# Mutating a helical minibinder against a DUF4180 protein

The starting design is an 81-residue minibinder that lays its first helix against a largely helical patch of its target, a DUF4180 domain-containing protein from Bacteroidota. All structures here are predicted, and every verdict on binding is computed from them rather than measured.

Target sequence: MKFEVKIEEIKGREVGEIQSPNILVNNLDDGLDLLGDIYYQGIEVLIMQEKNFHPTFFDLSNGTAGEILQKFSNFRMCLIIVCDFSNFTKKSMKDFIRESNKGDLINFVQSLEEAEHRV

Starting design: SAEESLRRAVFLRQSDHFDKLAGNKNEELFKRIEEAVAEALKKLLPIVLAAEARGELTQELIEELVEKNIDQAVEDVLKEF

The predicted pose of the binder on its target:
């Protein structure tokens, strides 16, 4: 899997922003490959966009999102996903966004500016 | 490359260990494991590169070296907790 990462320091943390218009995470294996790639680069916070995930990632019933995000949590890799909240109409996903945003490991935001503020 | 294969094997083994520790809230433990695994990787890299230069490197050898050395590194940390 090939992609560019914009790296900068924000609030004393190494932040990587994925610079791809493409889907990078289709399944669990893709998520593990991505995590491994960014982990050894020393990135502490990863910023991605909704478009970088296959749409089924956000259908929580298949379990893929939960497994991938648990791996990020285990490695203490913070993930911020920039997305349009109006795209998510199911209660399960709305609840997931709300509960995730109570913590600092996995966050959903609506703009890159908000992602950078949330770091 | 041999280095990439080694790093991937180490990452996957470390992930398996973290799965076994799911629910543990001791952040110092996870930090100590991360440091120990990184040190083990540094020691394994020249061994793997030497085996490659001799034409003896296989994925099986990489996995065997990683299993032995990463499991030992994690076990040594766990003894302190």
């Amino acid at each position: 899997m090939k992609f560019e990462v914009k790296i900068e320091e924000i609030k004393g943390r190494e932040v990587g922003e994925i610079q791809s218009p493409n889907i990078l995470v289709n399944n669990l294996d893709d998520g593990l490959d991505l995590l491994g790639d960014i982990y050894y680069q020393g990135i502490e916070v990863l910023i991605m966009q909704e478009k970088n995930f296959h749409p089924t990632f956000f259908d929580l019933s298949n379990g893929t999102a939960g497994e991938i995000l648990q791996k990020f949590s285990n490695f203490r890799m913070c993930l911020i996903i920039v997305c349009d909240f109006s795209n998510f109409t199911k209660k399960s996903m709305k609840d997931f966004i709300r509960e995730s945003n109570k913590g600092d490991l996995i966050n959903f935001v609506q703009s890159l500016e908000e992602a950078e503020h949330r770091v | 490359s041999a280095e990439e294969s080694l790093r991937r094997a180490v990452f996957l083994r470390q992930s398996d260990h973290f799965d076994k520790l799911a629910g543990n809230k001791n952040e110092e433990l996870f930090k100590r494991i991360e440091e120990a695994v990184a040190e083990a990787l540094k020691k394994l890299l020249p061994i793997v590169l030497a085996a490659e230069a001799r034409g003896e490197l296989t994925q099986e050898l990489i996995e065997e070296l990683v299993e032995k050395n990463i499991d030992q590194a994690v076990e040594d940390v766990l003894k302190e907790f």

On the binder's first helix, Phe11 nestles among target Leu32, Leu35, Gly36, Tyr40 and Phe75. Binder Gln14, Ser15 and Phe18 also gather around target Phe75, while binder Arg8 and Asp19 form salt bridges with target Asp33 and Lys71, respectively. From the binder's second helix, Glu34 hydrogen-bonds to target Tyr39 and Leu41 rests on target Tyr40.

Each step mutates the template, meaning the best design so far. Residues belong to the binder unless marked as the target's.

## Step 1: Arg7 to Met, Phe11 to Gln, Gln14 to Met

For the variant with Arg7 to Met, Phe11 to Gln and Gln14 to Met, predicted binding deteriorates sharply. It has no reliable pose, so only the old contacts offer clues. Arg7 grazed target Tyr40 and Gln14 leaned on target Phe75, whereas Phe11 filled a broad hydrophobic patch. A polar amide seems a poor substitute for that ring, though the other mutations may share the blame. The starting design remains the template.

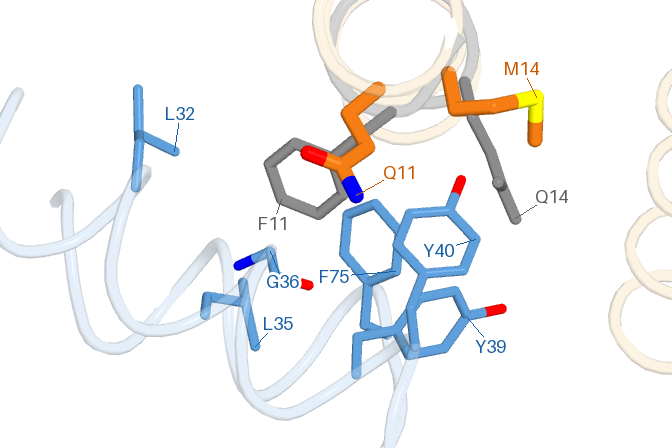
Phe11 to Gln and Gln14 to Met, overlaid on the earlier pose, with old side chains gray, new ones orange and target Leu32, Leu35, Gly36, Tyr39, Tyr40 and Phe75 blue. The close-ups each come from a single predicted structure, whose polar contacts are dashed; a bond that most other predictions lack is treated as absent in the text.

## Step 2: Glu4 to Tyr, Ser15 to Ala, Leu49 to Glu

If Glu4 to Tyr, Ser15 to Ala and Leu49 to Glu are tested together, they are expected to come out about level with the template. Position 4 gains a hydrogen bond to target Asp37. Position 15 loses its hydrogen bond to target Lys71 but still touches target Phe75, and position 49 stays out of the interface. The gain and loss may cancel, or neither may matter much. None is kept.

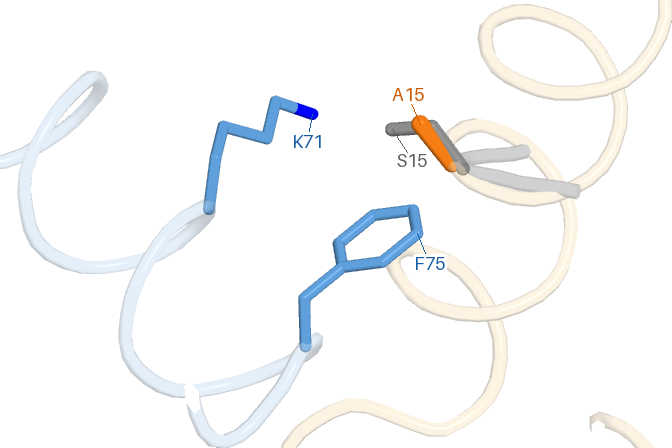
Ser15 to Ala beside target Lys71 and Phe75.

## Step 3: His17 to Tyr

His17 to Tyr, modelled against the target, gives essentially no change in affinity. Although position 17 lies on the first helix, neither side chain makes lasting contact with the target. Arg7 settles against target Tyr40 without evident benefit, and the template keeps His17.

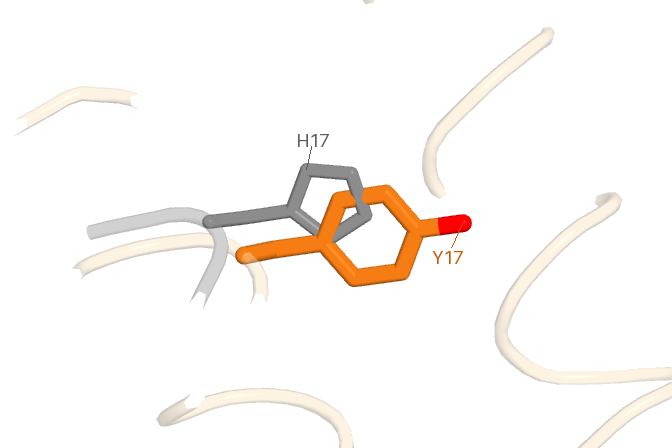
His17 to Tyr, with no target residue near enough to draw.

## Step 4: Arg8 to Lys, Phe18 to Leu, Asp19 to Tyr

On this prediction, Arg8 to Lys, Phe18 to Leu and Asp19 to Tyr would make binding weaker. The variant cannot be placed with confidence. Lysine could in principle still pair with target Asp33, but tyrosine cannot replace the charge of Asp19 opposite target Lys71, and leucine offers less surface than Phe18 did to target Asn74 and Phe75. Any of these might contribute, and all are dropped.

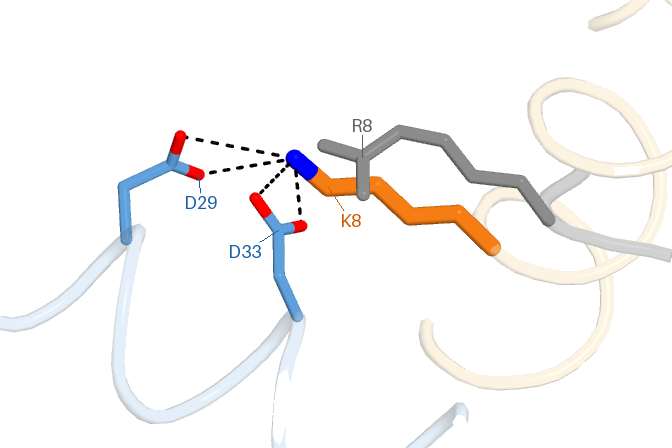
Arg8 to Lys near target Asp29 and Asp33.

## Step 5: Gln14 to Glu, Asp19 to Glu, Ala50 to Glu

Combining Gln14 to Glu, Asp19 to Glu and Ala50 to Glu seems to hurt predicted binding. Again no dependable pose emerges. Ala50 had no stable target contact, but a charge at position 14 may sit badly beside target Phe75, and a longer acid at 19 may misalign the salt bridge to target Lys71. The template is unchanged.

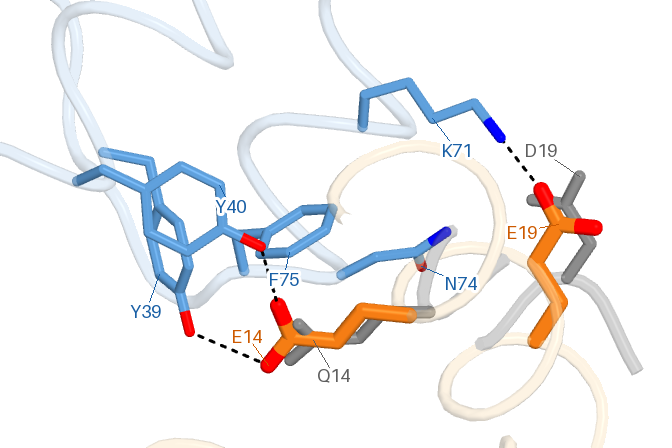
Gln14 to Glu and Asp19 to Glu with target Tyr39, Tyr40, Lys71, Asn74 and Phe75.

## Step 6: Arg7 to Lys

For the Arg7 to Lys variant, predicted binding improves greatly. Where arginine only brushed target Tyr40, lysine lies against it. Both are positively charged, so the benefit probably comes from shape: lysine's slim, flexible chain may fit the aromatic ring better here. Ser15 loses its hydrogen bond to target Lys71, which suggests that bond is dispensable. This variant becomes the template.

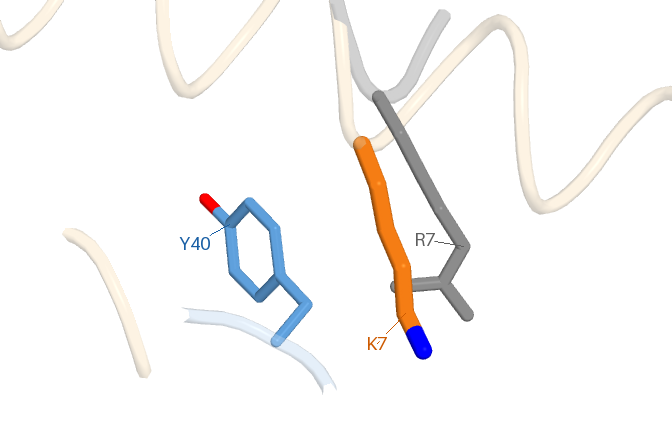
Arg7 to Lys beside target Tyr40.

## Step 7: Arg8 to Tyr, Gln14 to Glu, Glu34 to Asn

If Arg8 to Tyr, Gln14 to Glu and Glu34 to Asn are tested together, they are expected to fall far behind the template. The binder adopts a different pose, in which position 8 loses its salt bridge to target Asp33 and position 14 leaves target Phe75. Glu34 had engaged target Tyr39 and Arg76, but Asn34 instead hydrogen-bonds to target Gln70 and the backbone of target Gly66 and Glu67. These new bonds apparently cannot make up for the original arrangement, and the variant is set aside.

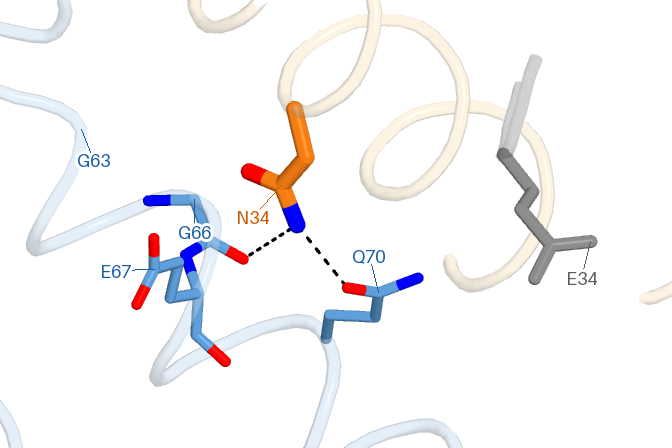
Glu34 to Asn, with the old binder overlaid on the new pose, near target Gly63, Gly66, Glu67 and Gln70.

## Step 8: Gln14 to Phe, Ser15 to Ala, Phe18 to Met

Gln14 to Phe, Ser15 to Ala and Phe18 to Met, modelled together, give a large gain in affinity. All three positions keep touching target Phe75, and Phe14 also reaches target Tyr39. Elsewhere, Lys7 adds a backbone hydrogen bond with target Tyr40, and Asp19 presses against target Lys71 and hydrogen-bonds to target Asn74. Phe11 lets go of target Leu32, and Glu34 loses its salt bridge to target Arg76.

A ring spanning two target aromatics is an attractive explanation, but no mutation is isolated here. All three enter the template, joining Lys7.

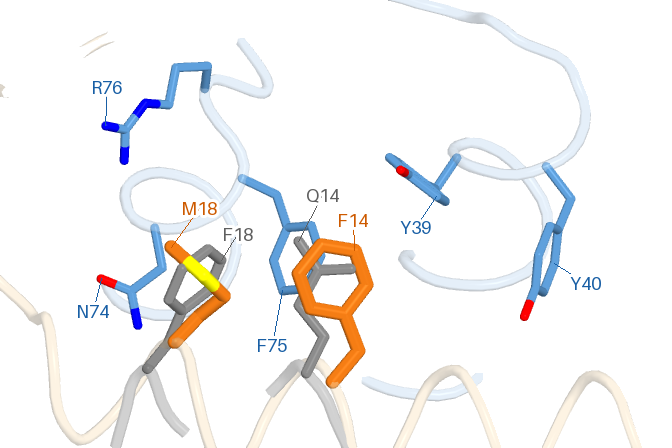
Gln14 to Phe and Phe18 to Met with target Tyr39, Tyr40, Asn74, Phe75 and Arg76.

## Step 9: Lys7 to Val, Leu12 to Tyr, Phe30 to Asn

On this prediction, Lys7 to Val, Leu12 to Tyr and Phe30 to Asn would make binding much weaker. Val7 still touches target Tyr40 but lacks the backbone hydrogen bond. Tyr12 stays on target Leu32 and adds hydrogen bonds to target Asp33 and the backbone of target Asp29.

On the second helix, Phe30 covered target Phe75 and Arg76, whereas Asn30 hardly reaches the arginine. Asn24 also loses its backbone hydrogen bond with target Arg76, and Glu34 leaves target Tyr39. The losses seem to outweigh the added bonds, so the template stands.

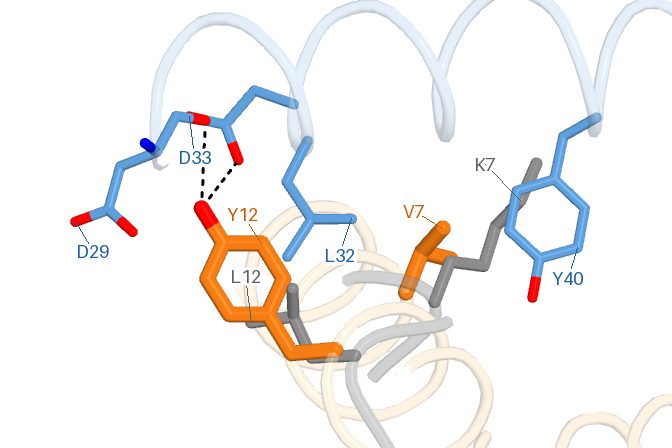
Leu12 to Tyr and Lys7 to Val with target Asp29, Leu32, Asp33 and Tyr40.

## Step 10: Arg8 to Phe, Phe14 to Leu, Glu27 to Asp

The combination of Arg8 to Phe, Phe14 to Leu and Glu27 to Asp appears to hurt computed binding. Phe8 meets target Asp33 with a nonpolar ring in place of a salt bridge. Leu14 retains contact with target Tyr39 and Phe75, while the shorter Asp27, on the second helix, keeps the salt bridge to target Arg76 but no longer lies along it. Lost charge pairing and thinner packing are both plausible causes. None is carried forward.

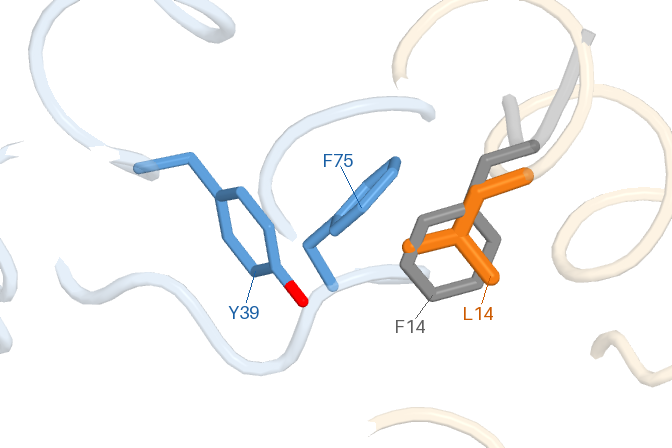
Phe14 to Leu beside target Tyr39 and Phe75.

## Step 11: Lys7 to Arg, Asn24 to Ile, Glu39 to Lys

For the variant with Lys7 to Arg, Asn24 to Ile and Glu39 to Lys, predicted binding drops steeply. The mutated positions explain little: Arg7 keeps the contacts with target Tyr40, Ile24 keeps the loop's backbone bond with target Arg76, and position 39 stays off the interface.

Elsewhere, packing disappears between Phe14 and target Tyr39, Glu27 and target Arg76, and Phe30 and target Phe75, although Met18 and Gly23 gain contacts. The result agrees with the preference for lysine in step 6 without isolating it. The template stays.

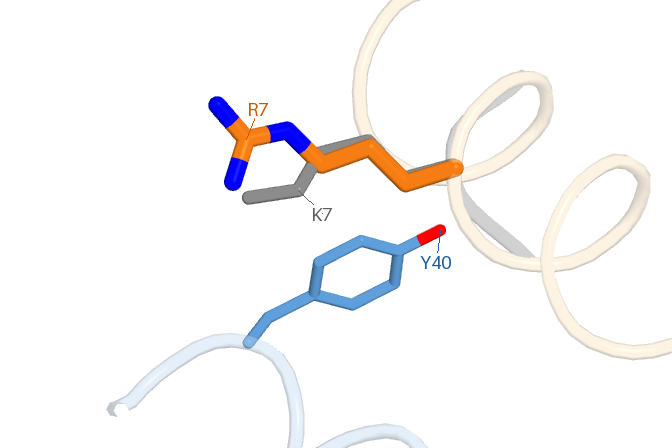
Lys7 to Arg next to target Tyr40.

## Step 12: Leu12 to Val, Lys25 to Met, Phe30 to Ala

If Leu12 to Val, Lys25 to Met and Phe30 to Ala are tested together, they are predicted to trail the template by a wide margin. Val12 still meets target Leu32, and loop position 25 gives up only a glancing touch on target Arg76. Ala30, however, loses both target Phe75 and Arg76, and the Asn24 backbone bond disappears as in step 9. Removal of the Phe30 ring is the likeliest common cause, though it is not made alone in either step. The variant is discarded.

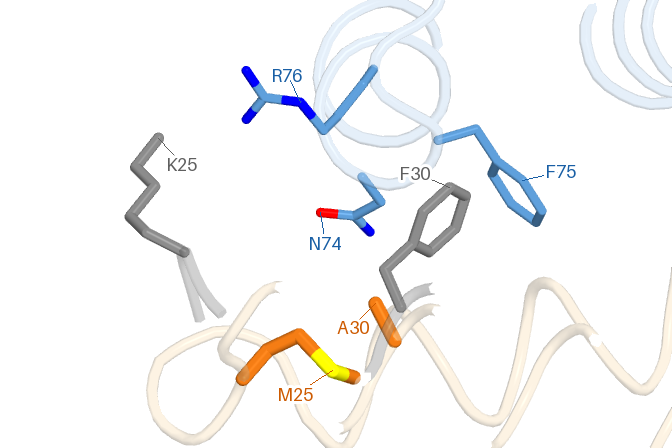
Phe30 to Ala and Lys25 to Met with target Asn74, Phe75 and Arg76.

## Step 13: Phe11 to Tyr

Phe11 to Tyr, modelled against the target, gives a large loss in affinity. In the template, Phe11 is surrounded by target Leu35, Gly36, Tyr39, Tyr40 and Phe75. Adding just a hydroxyl leaves no trustworthy pose, suggesting that the site lacks either room or a hydrogen-bond partner for it. Phe11 is retained.

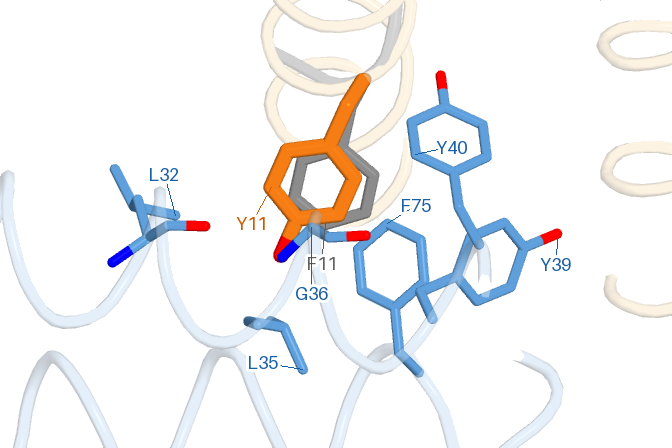
Phe11 to Tyr, overlaid on the earlier pose, among target Leu32, Leu35, Gly36, Tyr39, Tyr40 and Phe75.

## Step 14: Phe11 to Ser, Lys25 to Gln, Glu27 to Gln

On this prediction, Phe11 to Ser, Lys25 to Gln and Glu27 to Gln would make binding far weaker. The binder's placement is uncertain. Serine would presumably leave the hydrophobic site unfilled, and neutral Gln27 cannot form a salt bridge with target Arg76, while Lys25 had little contact to lose. The template is kept.

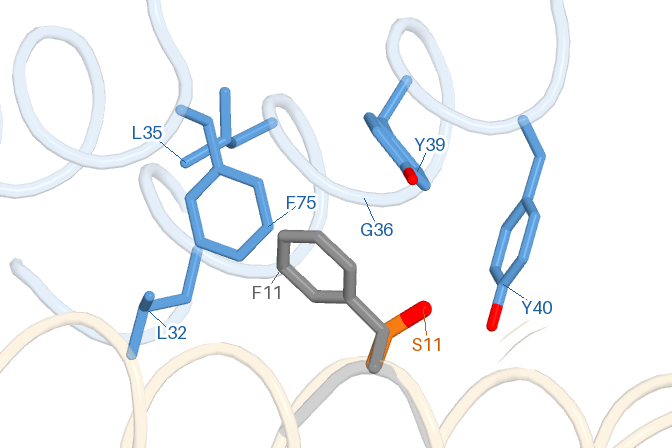
Phe11 to Ser, overlaid on the earlier pose, among target Leu32, Leu35, Gly36, Tyr39, Tyr40 and Phe75.

## Step 15: Ala15 to Ile

The Ala15 to Ile mutation seems to hurt predicted binding badly. Isoleucine keeps the contact with target Phe75 and adds target Lys71, yet Glu27 no longer rests against target Arg76, nor Phe30 against target Phe75. The bulky, branched side chain may act as a wedge, gaining contact locally while easing the second helix away. Ala15 stays.

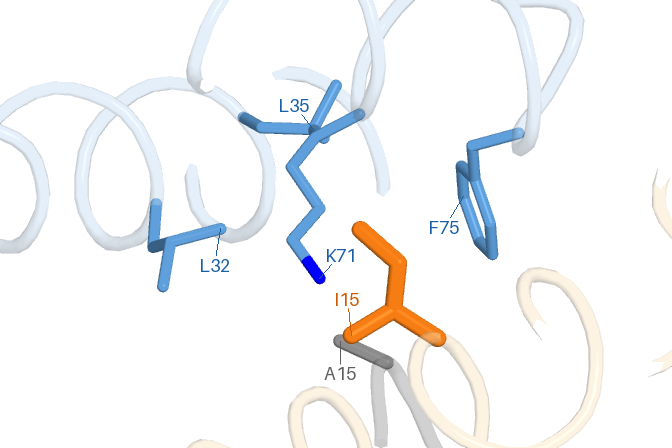
Ala15 to Ile with target Leu32, Leu35, Lys71 and Phe75.

## Step 16: Ala15 to Ser, Asn24 to Ile, Glu34 to Ala

For the variant with Ala15 to Ser, Asn24 to Ile and Glu34 to Ala, binding is predicted to deteriorate. Ser15 still touches target Phe75, and Ile24 preserves the backbone bond with target Arg76. The clearest loss is at position 34, where alanine gives up the hydrogen bond to target Tyr39 and scarcely reaches its ring. That may explain the result, although Ile24 also appeared in the unfavorable step 11. These mutations are not adopted.

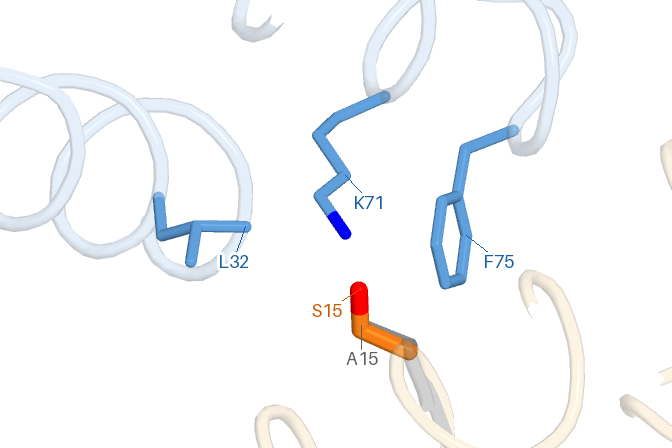
Ala15 to Ser with target Leu32, Lys71 and Phe75.

## The final design

The best design overall carries Arg7 to Lys, Gln14 to Phe, Ser15 to Ala and Phe18 to Met. It is predicted to bind far better than the starting design, with a confidently modelled interface.

Final sequence: SAEESLKRAVFLRFADHMDKLAGNKNEELFKRIEEAVAEALKKLLPIVLAAEARGELTQELIEELVEKNIDQAVEDVLKEF

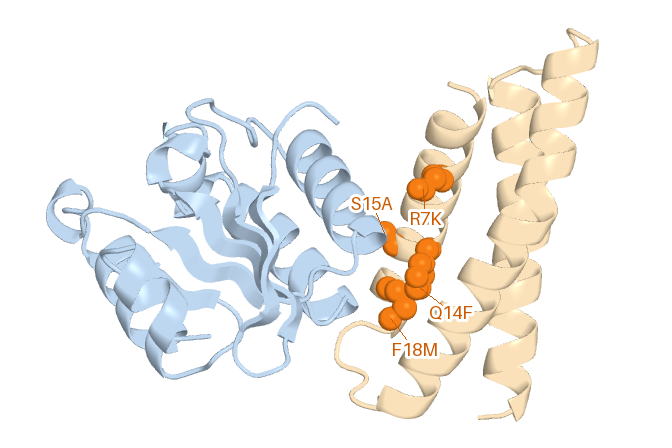
The final complex, with the target pale blue, the binder pale orange and side chains that differ from the start as orange spheres.

## What this target wants from a binder

The predictions favor a close hydrophobic fit around target Tyr39, Tyr40 and Phe75. On the binder's first helix, single mutations support lysine over arginine at 7, phenylalanine over tyrosine at 11 and small alanine over isoleucine at 15. Phe14 and Met18 are favored as part of a group with Ala15.

Evidence for the surrounding positions comes from combined mutations and is less certain. It favors keeping an aromatic ring at 30 against target Phe75 and Arg76, and Glu34 against target Tyr39. It also favors complementary charges: Arg8 opposite target Asp33, Asp19 opposite target Lys71 and Glu27 opposite target Arg76.

The predictions argue against polar groups at 11, an acid at 14, bulk at 15 and small side chains at 30. They also discourage trading established packing or salt bridges for new hydrogen bonds.